The starting design is a 63-residue minibinder whose two helices lie against an Rrf2 family transcriptional regulator from a Planctomycetota bacterium.

Target sequence: MSNGLFPQTVEYALRLMAHLAVAGRNGSLPSQDLAEATDIPLAYVSKVLRKLVVAGLLESQRGHGGGFRLAKSPSRISFAAIMEAVGYEPEPRACAFGQERCDSENPCLLHPAYAALKERFADWARNTTLTDVRRGTSGRYIL

Starting design: GAREVRRELRKLRRIIRKYFRKLRELAKEKDPKKIRREFKRINKQFMDEVDEFFKEFVRALAA

The predicted pose of the binder on its target:
């Protein structure tokens, strides 16, 4: 069900980018630190980080203690961009849950509902940035 | 963190399952005026719950 909206790779990418937005303020973080902080297997972390670098959302730093940092200001990194970087594509024939299509013999209330959910999700992803994540860490007054 | 994010994703699944259940129950109704009225109410409740999920999910990512 959540696979259609939040595949595991998308979840991991959002969590890694969120951690960098909050904890990586003063520099880069190595993949080992990111894996530990997020409790994501290191091999999977490395795979996701590479995709984010290729998409231009992260920079890989050379040298001792190398690591990863945001390549753009948090306000310029939308959730939609993160999702695209890791290959998120809405399923053309499936509902938002990744399930079977609507029953064609009943009123199609479910089909418009799925389309509306997908559009609401896409709109949210386009309009939510890593700045919104950092504001959430201050906690009490999210607009 | 990981636990907060997984908790919010479970809540989203429950929100969506409840919405499906209500729409399937509504599909049994035959009065077109009642169908339109109830569909609007069900959709409003669902969208309010989805909007709350979005806020909580962003907070969970930061935790």
């Amino acid at each position: 069900m959540s696979n259609g909206l939040f595949p595991q790779t998308v979840e991991y990418a959002l969590r890694l980018m969120a951690h960098l937005a909050v904890a990586g303020r003063n520099g880069s973080l190595p993949s080992q630190d990111l894996a530990e902080a997020t409790d994501i297997p290191l091999a999977y972390v490395s795979k996701v980080l590479r995709k984010l670098v290729v998409a231009g959302l992260l920079e890989s730093q050379r040298g001792h203690g190398g690591g990863f940092r945001l390549a753009k200001s948090p306000s310029r990194i939308s959730f939609a961009a993160i999702m695209e970087a890791v290959g998120y594509e809405p399923e053309p024939r499936a509902c938002a849950f990744g399930q079977e299509r609507c029953d064609s013999e009943n009123p199609c209330l479910l089909h418009p509902a799925y389309a509306a959910l997908k559009e609401r999700f896409a709109d949210w992803a386009r309009n939510t940035t890593l700045t919104d994540v950092r504001r959430g860490t201050s906690g009490r007054y999210i607009l | 963190g990981a636990r907060e994010v997984r908790r919010e994703l479970r809540k989203l699944r429950r929100i969506i399952r409840k919405y499906f259940r209500k729409l399937r129950e509504l599909a049994k109704e035959k009065d077109p005026k009642k169908i339109r009225r109830e569909f609007k109410r069900i959709n409003k409740q669902f969208m309010d719950e989805v909007d709350e999920f979005f806020k909580e999910f962003v907070r969970a990512l930061a935790a």

The binder's first helix runs from the target's Glu11 and Arg15, past Phe6, to Leu109 and Leu110. Its second returns along the target helix bearing Leu117, Arg120 and Trp124, ending near Val133. None of these binders has been made or tested; all structures and binding effects are predictions.

What does I16V/M47L, one substitution in each helix, do? Predicted binding hardly moves, and the starting design remains the parent sequence. Val16 gives up isoleucine's contacts with the target's Met1, Phe97 and Leu117, while Leu47 rests against target Arg120 as methionine does.

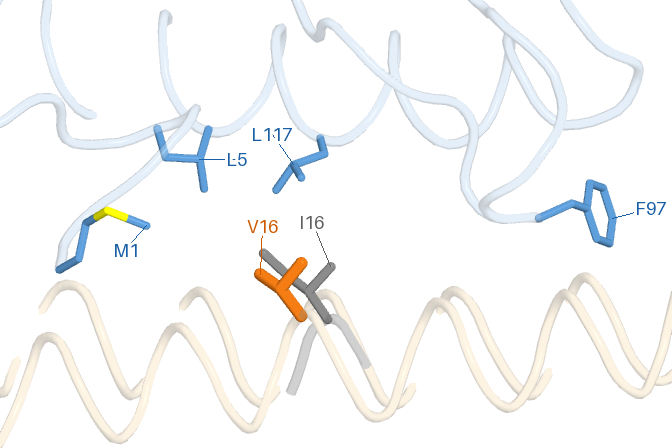
I16V, with the old side chain gray, the new one orange, and target Met1, Leu5, Phe97 and Leu117 blue. Dashes in these pictures mark polar contacts in a single prediction; the text follows the consensus of the predictions, so the two can differ.

How does R6M, early in the first helix, fare? It brings a predicted loss. Arg6 forms a salt bridge with target Glu11, which methionine only grazes. That charge pair probably outweighs any repulsion from the target's nearby Arg15.

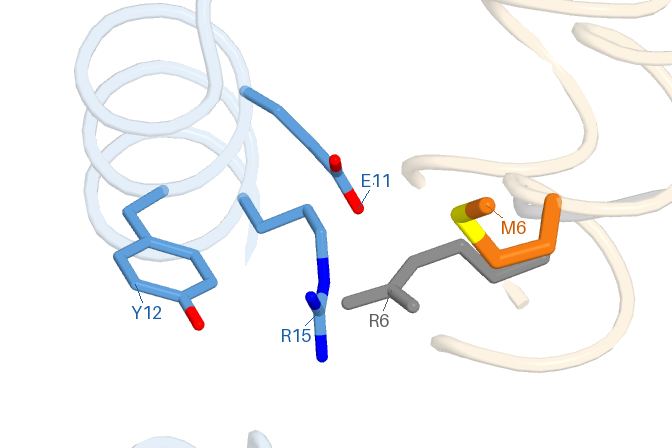
R6M beside target Glu11, Tyr12 and Arg15.

What about V5Q, one position earlier? A loss is predicted. Valine lies against the target's Glu11 and Arg15, whereas glutamine keeps only Arg15, adding a hydrogen bond to it. The binder's distant Phe57 and Val58 also shed contacts, so the new bond may not repay the lost packing.

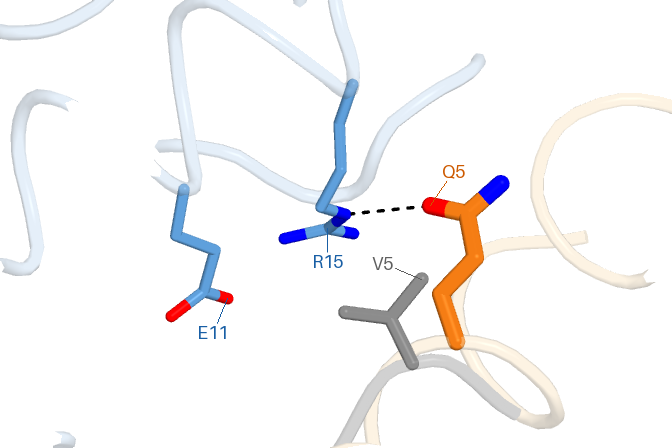
V5Q with target Glu11 and Arg15.

What happens with L12F/I16V, midway along the first helix? This variant gives a predicted gain and becomes the parent sequence. Position 12 trades the target's Phe6 for Leu5, and Val16 keeps only Leu117 of isoleucine's partners. The aromatic ring may fit the target's N-terminal loop better, but neither substitution is tried alone.

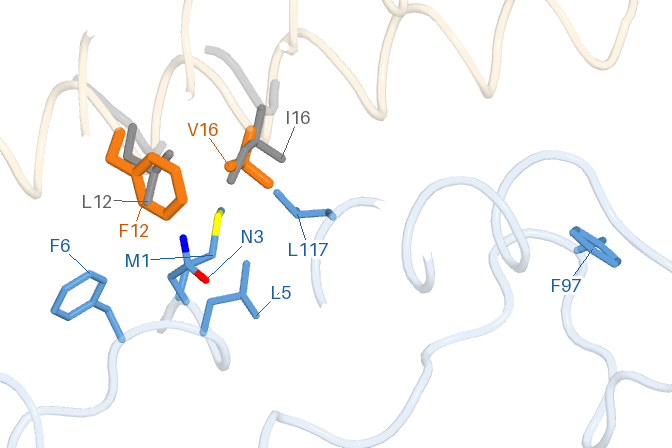
L12F/I16V among target Met1, Asn3, Leu5, Phe6, Phe97 and Leu117.

Does N43L, in the second helix, make a difference? It yields a predicted gain and joins the parent sequence. Asparagine has no lasting partner on the target, while leucine meets Ala113, plausibly extending the nonpolar interface. Nearby contacts rearrange too, with the binder's Phe12, Arg24 and Ile35 reaching target Leu117, Leu110 and Leu109, respectively.

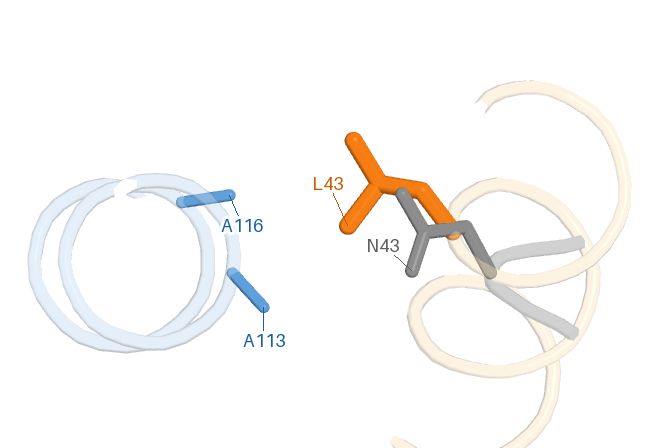
N43L next to target Ala113 and Ala116.

What comes of R13K/R24M in the first helix? Predicted binding stays level, and the pair is not kept. Lys13 still touches target Asn3 and Met24 still touches target Leu110, suggesting that neither contact requires arginine.

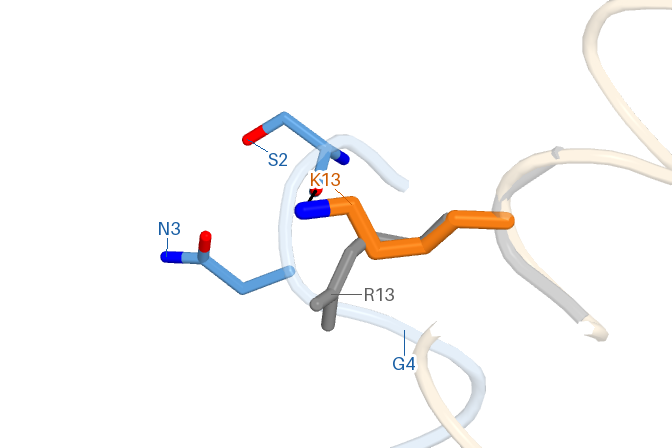
R13K near target Ser2, Asn3 and Gly4.

And A2S, at the binder's N-terminal tip? No real change is predicted, so alanine stays. Both side chains merely brush the target's Arg15 and Thr38, and serine's added approach to Asp39 is just as faint.

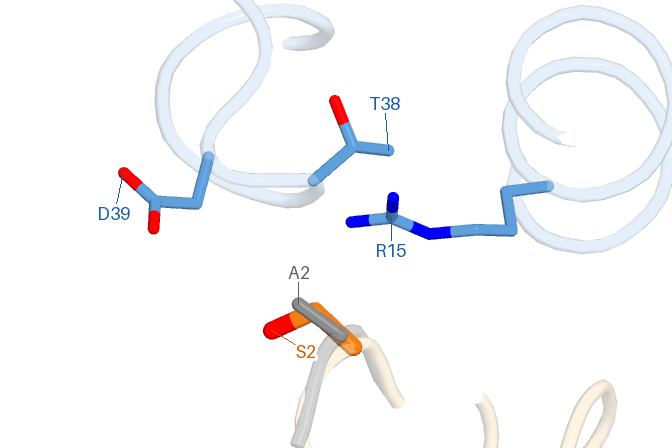
A2S with target Arg15, Thr38 and Asp39.

Where does V58W, late in the second helix, lead? The result is a large predicted loss. Valine nestles among the target's Phe79, Trp124, Asp132 and Val133. Tryptophan may be too bulky for that space, though the variant cannot be placed reliably enough to tell.

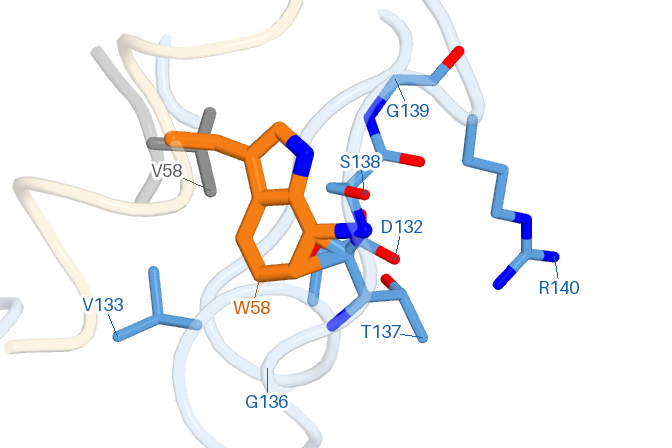
V58W with target Asp132, Val133 and Gly136 through Arg140.

How does the second helix take L43Y/F54W? Predicted binding suffers a large loss. Tyr43 contacts target Ala116 in place of Ala113, and Trp54 keeps target Phe121 and Trp124 but exchanges Arg120 for Leu5. Both side chains grow and may fit less well, although their effects cannot be separated.

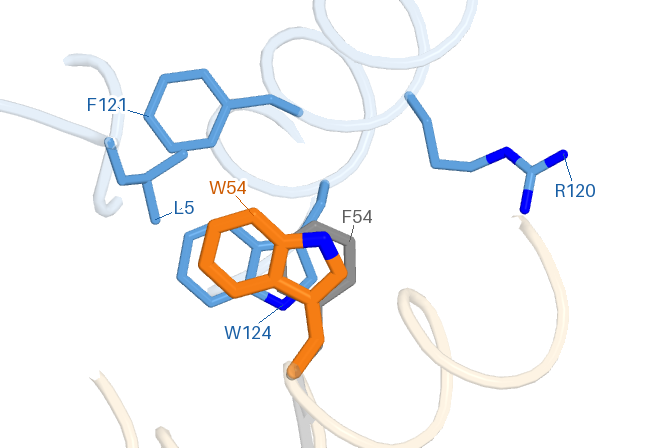
F54W among target Leu5, Arg120, Phe121 and Trp124.

What follows from F57N/L61R, near the binder's C-terminus? A large loss is predicted. In the parent sequence, Phe57 meets the target's Phe6, Leu14 and Trp124, and Leu61 meets Leu14, Arg15, Ala18 and Phe79. The variant has no dependable modelled placement, perhaps because polar side chains are costly to bury on this mostly greasy surface.

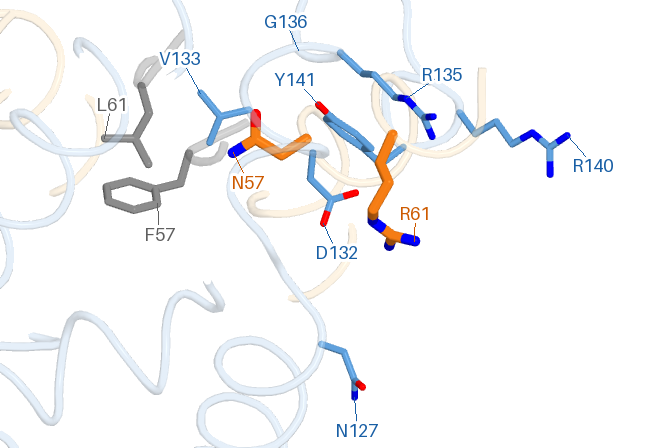
F57N/L61R laid onto the parent sequence's pose, with target residues including Asn127, Asp132, Val133 and Arg135.

What if the substitutions are F54G/F57V? They produce a predicted loss. Phe54's packing against target Arg120, Phe121 and Trp124 gives way to a backbone hydrogen bond with Trp124, and Val57 no longer reaches target Leu14. Removing both rings probably leaves the interface underfilled, and glycine may also loosen the helix.

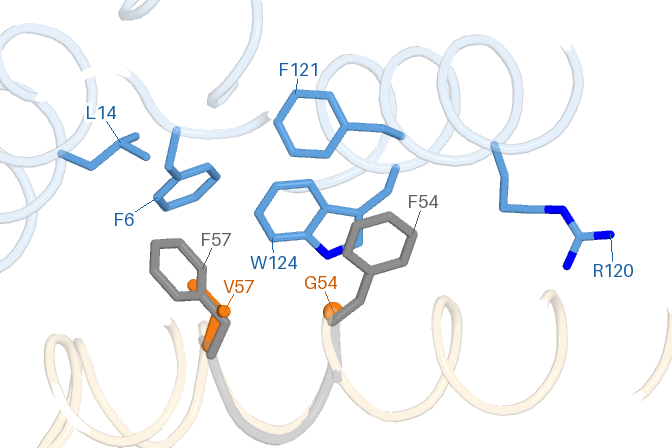
F54G/F57V with target Phe6, Leu14, Arg120, Phe121 and Trp124.

How does L23K/F46K, a lysine in each helix, turn out? The predicted loss is large. Lys23 keeps target Leu110 but swaps Leu109 for Ala113, while Lys46 lacks phenylalanine's hold on target Leu117. Charge seems poorly suited to this leucine-rich stretch, though either substitution could dominate.

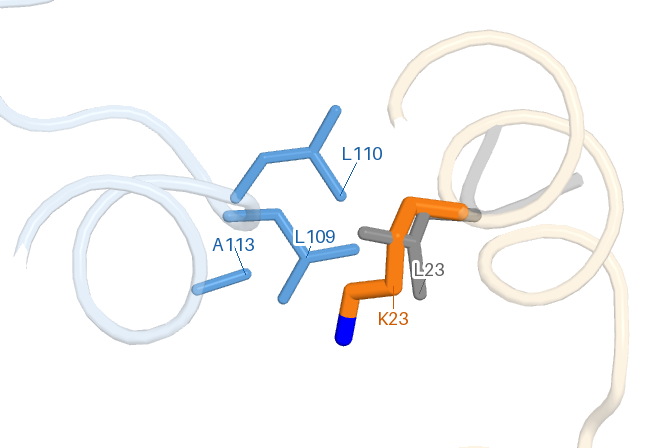
L23K beside target Leu109, Leu110 and Ala113.

Does A62V, at the binder's penultimate residue, matter? It registers neither a predicted gain nor a loss and is left behind. Valine contacts the target's Ala18 instead of Val133, apparently an even exchange of small nonpolar contacts.

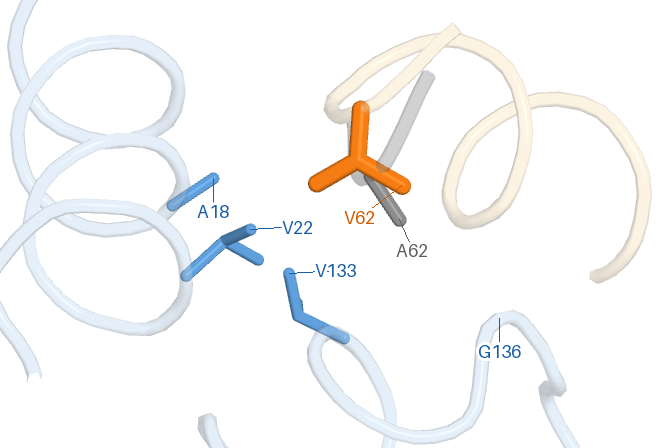
A62V near target Ala18, Val22, Val133 and Gly136.

What does F54D do on its own? It causes a large predicted loss. Aspartate forms a salt bridge with target Arg120 and still touches Trp124, but the Phe121 contact disappears and the binder shifts. The charge pair seems a poor replacement for a ring packed among aromatic neighbors.

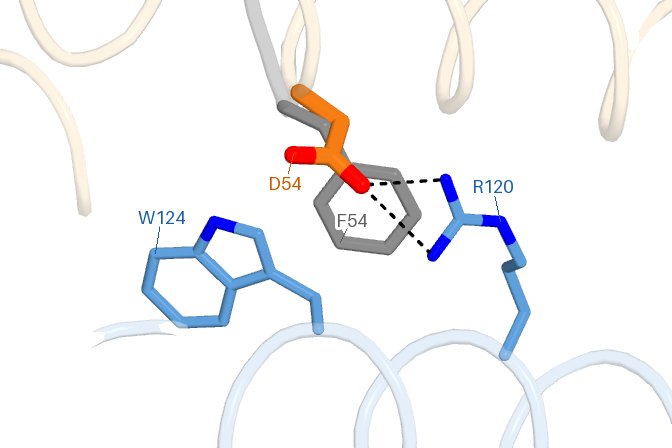
F54D with target Arg120 and Trp124, the old binder laid onto the new pose.

What is the effect of K22L/A62G, in the first and second helices? The prediction is essentially unchanged, as is the parent sequence. Position 22 makes no consistent target contact as either residue. Gly62 only skims target Val133 and Thr137, so alanine's firmer contact with Val133 appears dispensable.

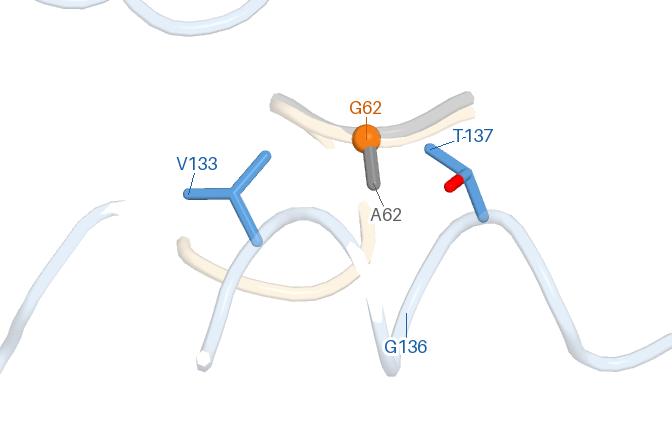
A62G beside target Val133, Gly136 and Thr137.

How about R24Y, late in the first helix? Binding is predicted to be much the same, and arginine is retained. Tyrosine drops the contact with target Leu110, which suggests that this contact contributes little.

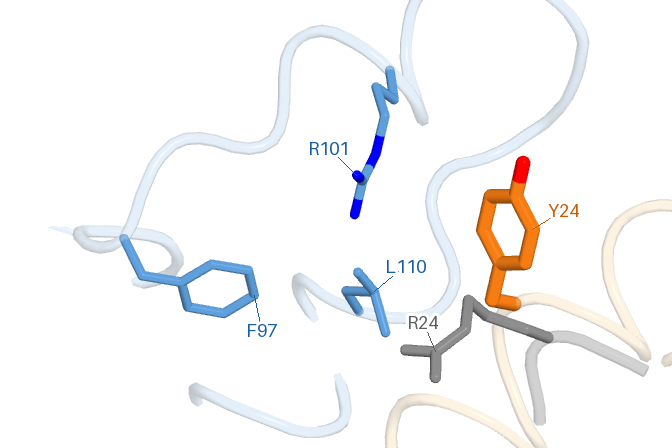
R24Y with target Phe97, Arg101 and Leu110.

What happens when V16T adds a hydroxyl to the first helix? There is no appreciable predicted change, and valine stays. Both similarly shaped residues sit almost out of reach of target Leu117, which may be why polarity matters little here.

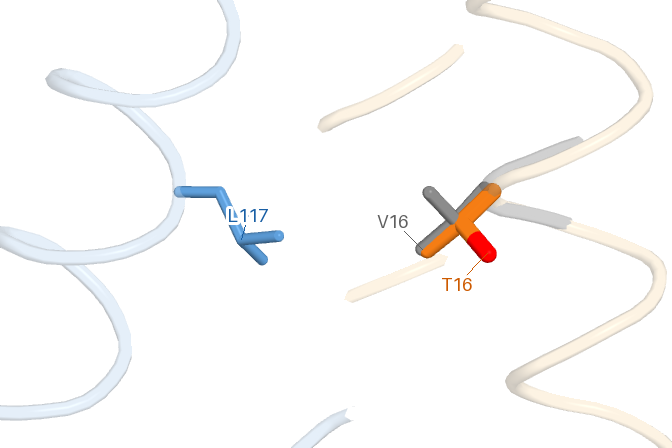
V16T near target Leu117.

The best design overall carries L12F/I16V/N43L, with a large predicted gain over the start and a confidently modelled interface.

Final design: GAREVRRELRKFRRIVRKYFRKLRELAKEKDPKKIRREFKRILKQFMDEVDEFFKEFVRALAA

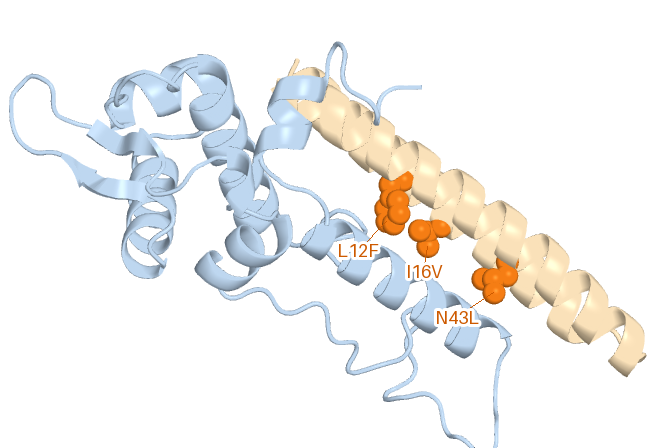
The final complex, with the target pale blue, the binder pale orange and the L12F/I16V/N43L side chains as orange spheres.

For this target, the predictions favor a continuous nonpolar face with closely fitted side chains. On the binder's second helix, that means phenylalanine at 54 against target Phe121 and Trp124, compact valine at 58, and leucine at 43 over target Ala113. The binder's Phe12, Leu23, Phe46, Phe57 and Leu61 extend this face, though the evidence for them comes from paired substitutions. Near target Glu11 and Arg15, the favored binder residues are valine at 5 and positively charged arginine at 6.

Binder positions 2, 13, 16, 22, 24, 47 and 62 tolerate the substitutions tried. The changes to avoid, by these predictions, are putting charge into the nonpolar face, stripping away its aromatic rings, and adding bulk as in V58W or L43Y/F54W.